Nanobody design against an ArsR family transcriptional regulator

The target was an ArsR family transcriptional regulator from Alphaproteobacteria: MTDLLNTRMLPGVRWEILRTLHVGGHLGATEAMCQQVVNAAFVGVTAETLRNQFDYLEKRKLIEVQRSELDPWRATLSRHGTDLVEYRVDCEPGIARPALQG

The starting nanobody, numbered sequentially along the chain, was: QVQLVESGGALVQPGGSLRLSCAASGFIFSNYDMRWYRQAPGKEREWVAGMLPGVPFTSYEDSVKGRFTISRDDARNTVYLQMNSLKPEDTAVYYCNVLIGRLYWGQGTQVTVSS

All structures and binding effects here came from computation rather than measurement.

Once p.Leu103Glu was made in CDR3, the binder was predicted to grip the target far more loosely than the starting baseline did. Leu103 had rested against target Glu86, and the mutant had no reliable placement. Bringing like charges together was a likely cause.

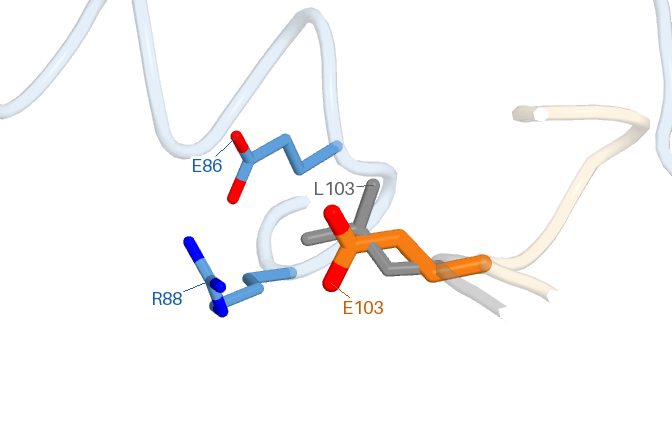
p.Leu103Glu near target Glu86 and Arg88, with the old side chain gray, the new one orange and target residues blue. Throughout, dashed lines are the polar contacts of just the one model drawn; the text follows the consensus of the predictions, so the two can differ.

With p.Val55Thr and p.Phe57Leu in CDR2, the modelled binder gripped about as well as the baseline. Phe57 had covered target Thr20, Val23, Ala29 and Met33, whereas Leu57 leaned on Gln36. Position 55 shifted its faint contact from target Ala40 to Gln36. The contacts did not explain why losing the ring cost so little.

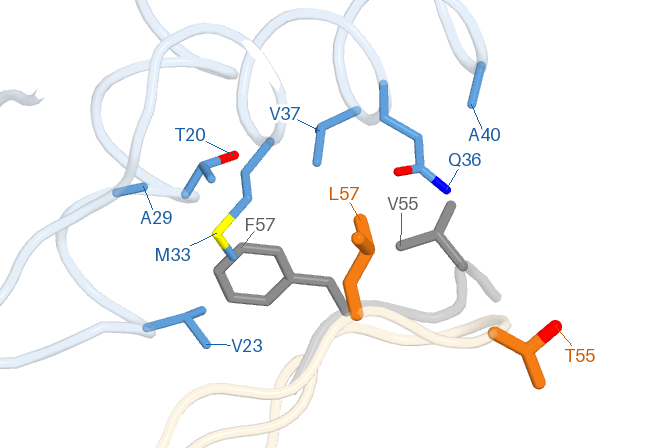
p.Val55Thr and p.Phe57Leu with target Val23, Met33, Gln36 and Ala40.

There was reason to expect that p.Gly50Leu in CDR2 made binding much weaker. Gly50 had just grazed target Val23, and the mutant could not be placed with confidence. Glycine probably left room there that leucine overfilled.

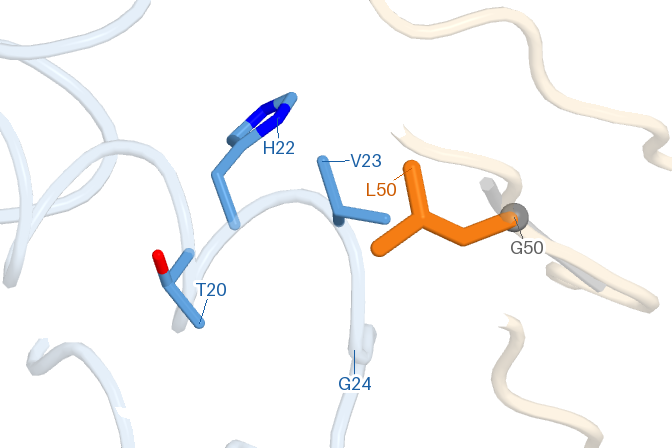
p.Gly50Leu overlaid on the baseline pose, near target His22, Val23 and Gly24.

The predicted affinity of the mutant with p.Gly50Phe and p.Met51Ala came out far behind the baseline. Both CDR2 residues had only brushed target Val23, and no dependable complex emerged. Crowding at position 50 was again plausible, though Ala51 may have contributed.

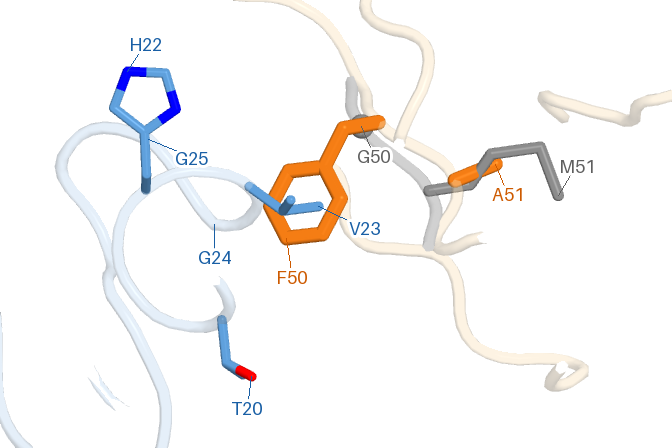
p.Gly50Phe and p.Met51Ala overlaid on the baseline pose, near target Val23 and Gly24.

Predicted binding with p.Asn31Arg in CDR1 and p.Gly101Asn in CDR3 improved, and this mutant became the baseline. Position 31 had no lasting target contact before or after. Gly101 had skimmed target Tyr87 and Leu100, while Asn101 settled against Leu100. That added packing could explain the gain, but neither replacement was tested alone.

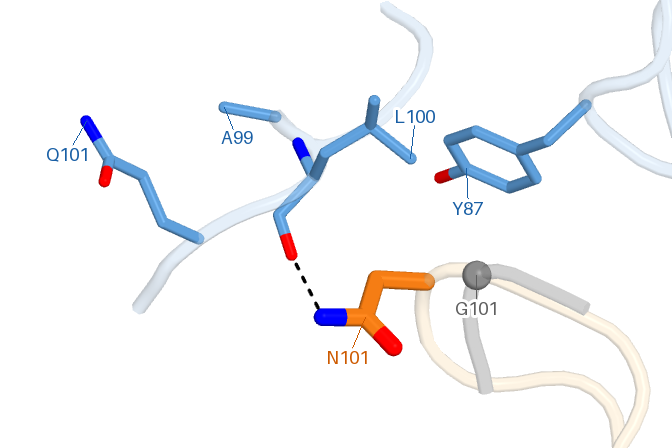
p.Gly101Asn beside target Tyr87 and Leu100.

Once p.Ser59Lys in CDR2 and p.Leu103Val were made, the binder was expected to grip more loosely than the baseline. Ser59 had lightly touched target Gly24 and Leu27. Lys59 pressed on Gly24 but brought its positive charge near target Arg74. Val103 still met target Glu86, while binder Arg35 lost its packing against target Val23. Repulsion or the shorter side chain at 103 could have been responsible.

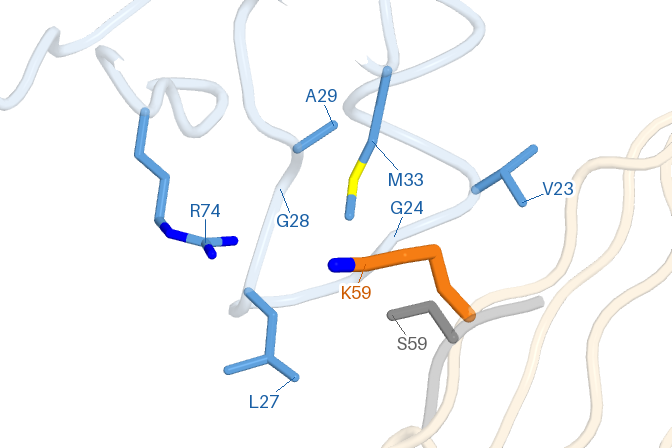
p.Ser59Lys with target Gly24, Leu27 and Arg74.

With p.Leu99Met in CDR3, the modelled binder gripped far worse. Leu99 had lain against target Val85 and Tyr87, and Met99 traded Val85 for Glu86. Binder Asp33 and Arg35 also lost packing against target Arg19 and Val23, respectively. The long, flexible side chain may have disturbed the wider fit.

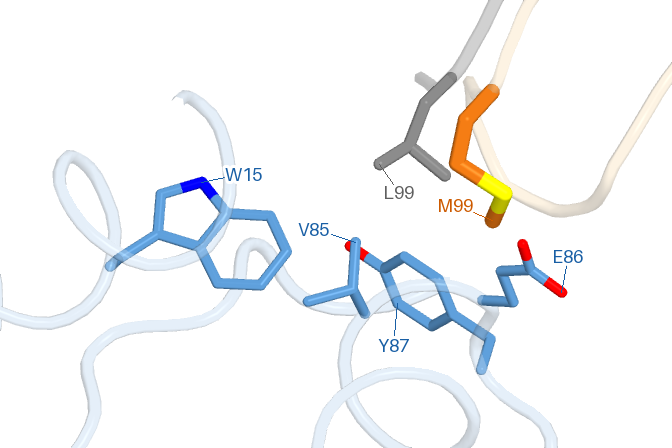
p.Leu99Met near target Val85, Glu86 and Tyr87.

There was reason to expect that p.Leu103Asn made binding weaker. Asn103 exchanged leucine's packing against target Glu86 for a hydrogen bond to it, and binder Arg35 again slipped off target Val23. An exposed hydrogen bond competes with water, so it may have been worth less than the nonpolar contact.

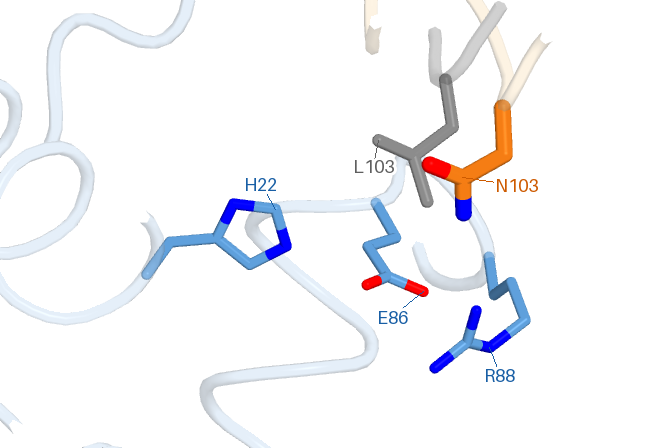
p.Leu103Asn near target His22, Glu86 and Arg88.

The computed affinity of the mutant with p.Phe57Ser and p.Ser59Gly came out far behind the baseline. Its placement was uncertain. Serine probably could not cover the largely nonpolar patch around target Val23 and Met33 as Phe57 had, although losing the light contacts of Ser59 may also have mattered.

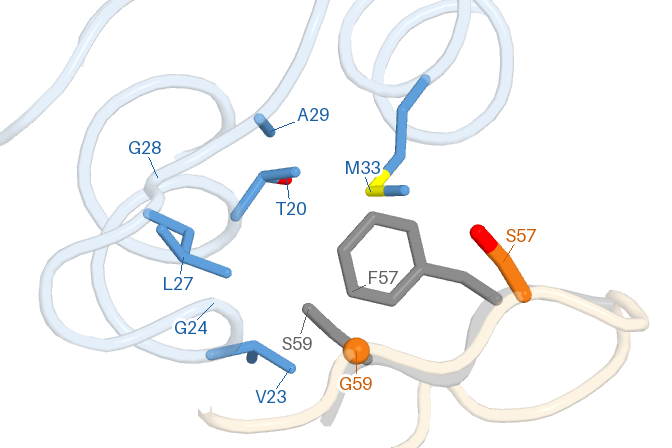
p.Phe57Ser and p.Ser59Gly with target Thr20, Val23, Gly24 and Met33.

Predicted binding with p.Leu99Tyr worsened sharply. No trustworthy binding arrangement was found. The aromatic ring may have been too bulky for leucine's place against target Val85 and Tyr87.

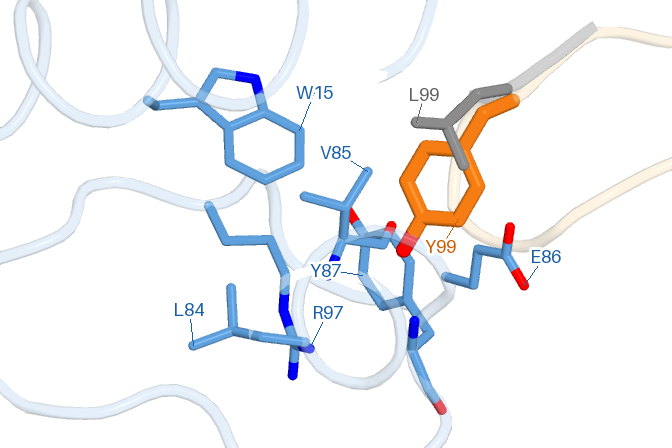
p.Leu99Tyr overlaid on the baseline pose, near target Trp15, Val85 and Tyr87.

Once p.Leu99Ile was made, the binder was predicted to grip more tightly than the baseline, and the replacement was kept. Ile99 retained target Val85 and Tyr87 and added His22 and Glu86. Its compact shape, branched close to the backbone, seemed to suit this spot. Binder Arg35 lost its packing against target Val23 here too, so that loss alone was a poor explanation for earlier setbacks.

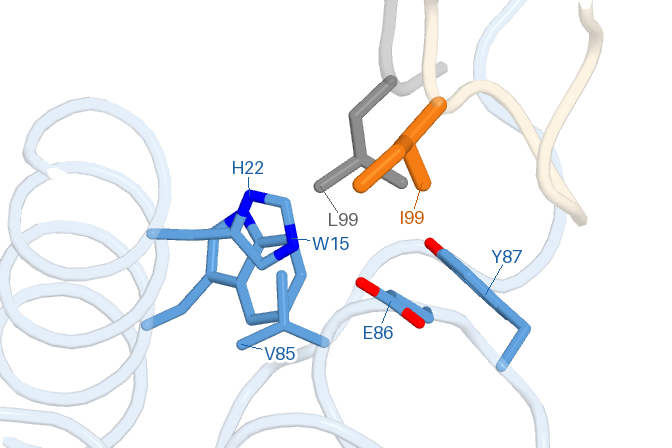
p.Leu99Ile among target His22, Val85, Glu86 and Tyr87.

With p.Ile100Val in CDR3, the modelled binder gripped about the same. Ile100 had touched target Gln101 and made a backbone hydrogen bond to target Tyr87, whereas Val100 only grazed Tyr87. Binder Arg35 lost its hydrogen bond to target His22, and binder Leu103 left target Glu86. The unchanged outcome was not evident from these losses, and the baseline stayed.

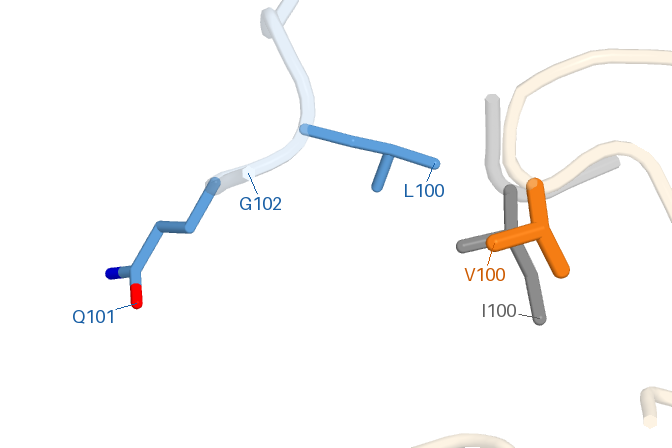
p.Ile100Val near target Leu100, Gln101 and Gly102.

There was reason to expect that p.Gly50Arg together with p.Phe57Leu made binding much weaker. The mutant had no convincing position on the target. Since Leu57 had been tolerated in another pairing, the likelier cause was a large, charged arginine forced in beside target Val23.

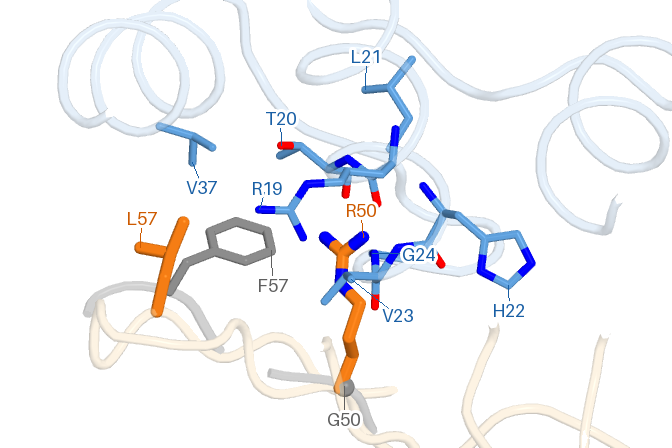
p.Gly50Arg and p.Phe57Leu overlaid on the baseline pose, near target Thr20, Val23 and Val37.

The predicted affinity of the p.Ile100Ser mutant came out even with the baseline, which was retained. Ser100 kept the backbone hydrogen bond to target Tyr87 but gave up Gln101, and binder Arg35 and Leu103 lost the same contacts as with valine. The side chain at 100 appeared to matter little.

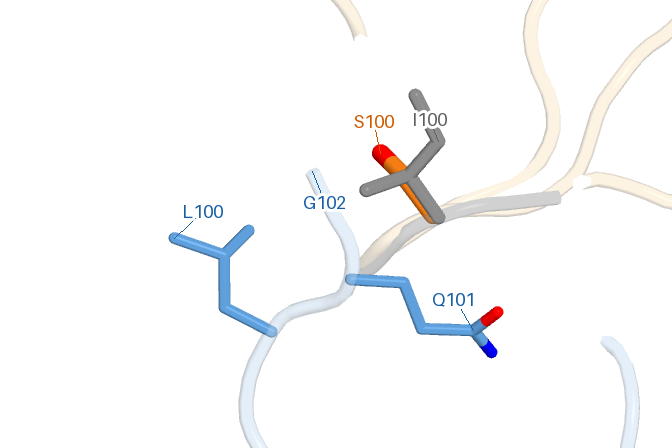
p.Ile100Ser near target Leu100, Gln101 and Gly102.

Computed binding with p.Pro53Ser in CDR2 improved, giving a new baseline. Pro53 had made only glancing contact with target Arg19, while Ser53 hydrogen-bonded to it through the backbone. Binder Val55 also came to rest on target Val37 and Ala40. Removing proline's rigid ring may have let the loop sit closer.

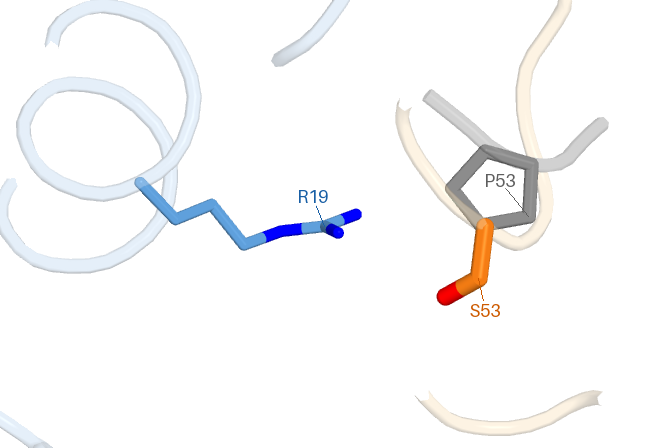
p.Pro53Ser beside target Arg19.

Once p.Ser53Gly and p.Ser59Asp were made, the binder was expected to grip more loosely than the baseline. Gly53 preserved the backbone bond to target Arg19, and Asp59 brushed target Gly24 and Gly28 instead of Val23 and Gly24. Target His26 gained a hydrogen bond from binder Glu61 but lost contact with binder Trp47. A floppier loop or the new charge could have been the cost.

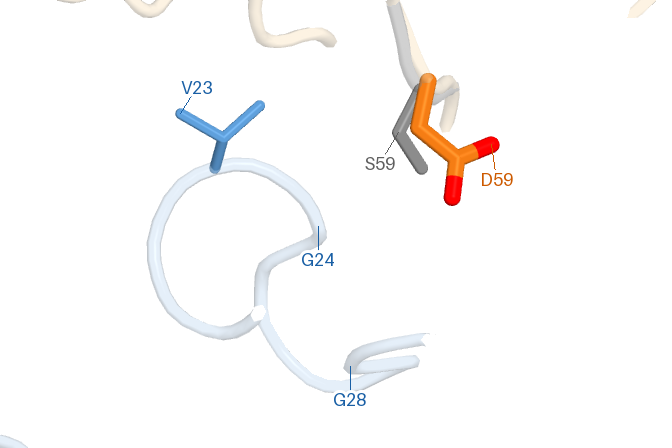
p.Ser59Asp near target Val23, Gly24 and Gly28.

With p.Gly50Ala and p.Asn101Ser, the modelled binder gripped far worse. Ala50 pressed against target Val23, while binder Trp47 lost its hydrogen bond to the Val23 backbone and its contact with Leu27. Binder Val55 left target Ala40. Ser101 exchanged target Leu100 for Tyr87 and a hydrogen bond to the Gln101 backbone, and binder Ile100 gained packing on that glutamine. Even a methyl group at 50 may have pried the surfaces apart, though Ser101 could have shared the blame.

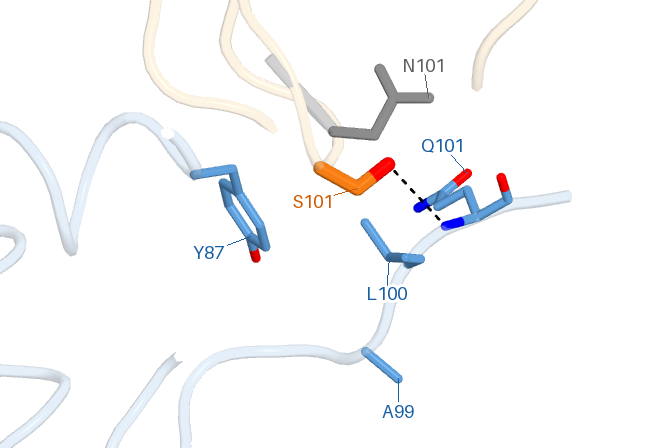
p.Asn101Ser with target Tyr87, Leu100 and Gln101.

The best design carried p.Asn31Arg, p.Pro53Ser, p.Leu99Ile and p.Gly101Asn. It had a confidently modelled interface and was predicted to bind far better than the start. Its sequence was: QVQLVESGGALVQPGGSLRLSCAASGFIFSRYDMRWYRQAPGKEREWVAGMLSGVPFTSYEDSVKGRFTISRDDARNTVYLQMNSLKPEDTAVYYCNVIINRLYWGQGTQVTVSS

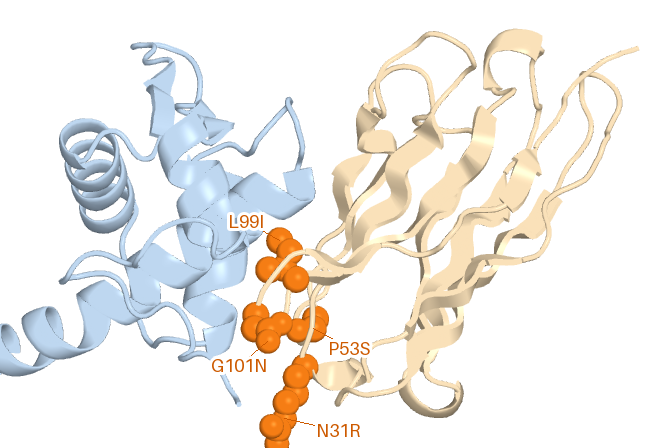
The final complex, with the target pale blue, the binder pale orange and side chains that differ from the start as orange spheres.

Overall, the predictions favored nonpolar cover around target Val23 and Val37, supplied by binder Leu52, Val55 and Phe57, with serine in place of proline at 53 beside target Arg19. Binder Asp33 formed a salt bridge with Arg19, Arg35 hydrogen-bonded to target His22, and framework Trp47 spanned target Val23 to Leu27, although none of these three was varied. In CDR3, the models preferred compact, branched Ile99 against target His22 and Val85 to Tyr87, and nonpolar Leu103 against Glu86. Asn101 on target Leu100 was favored in combination with Arg31, while position 100 was tolerant.

The predictions argued against anything larger than glycine at binder position 50, methionine or tyrosine at 99, and polar or especially acidic residues at 103. Charges at 59 and serine at 57 also looked unfavorable, but were seen only alongside other replacements.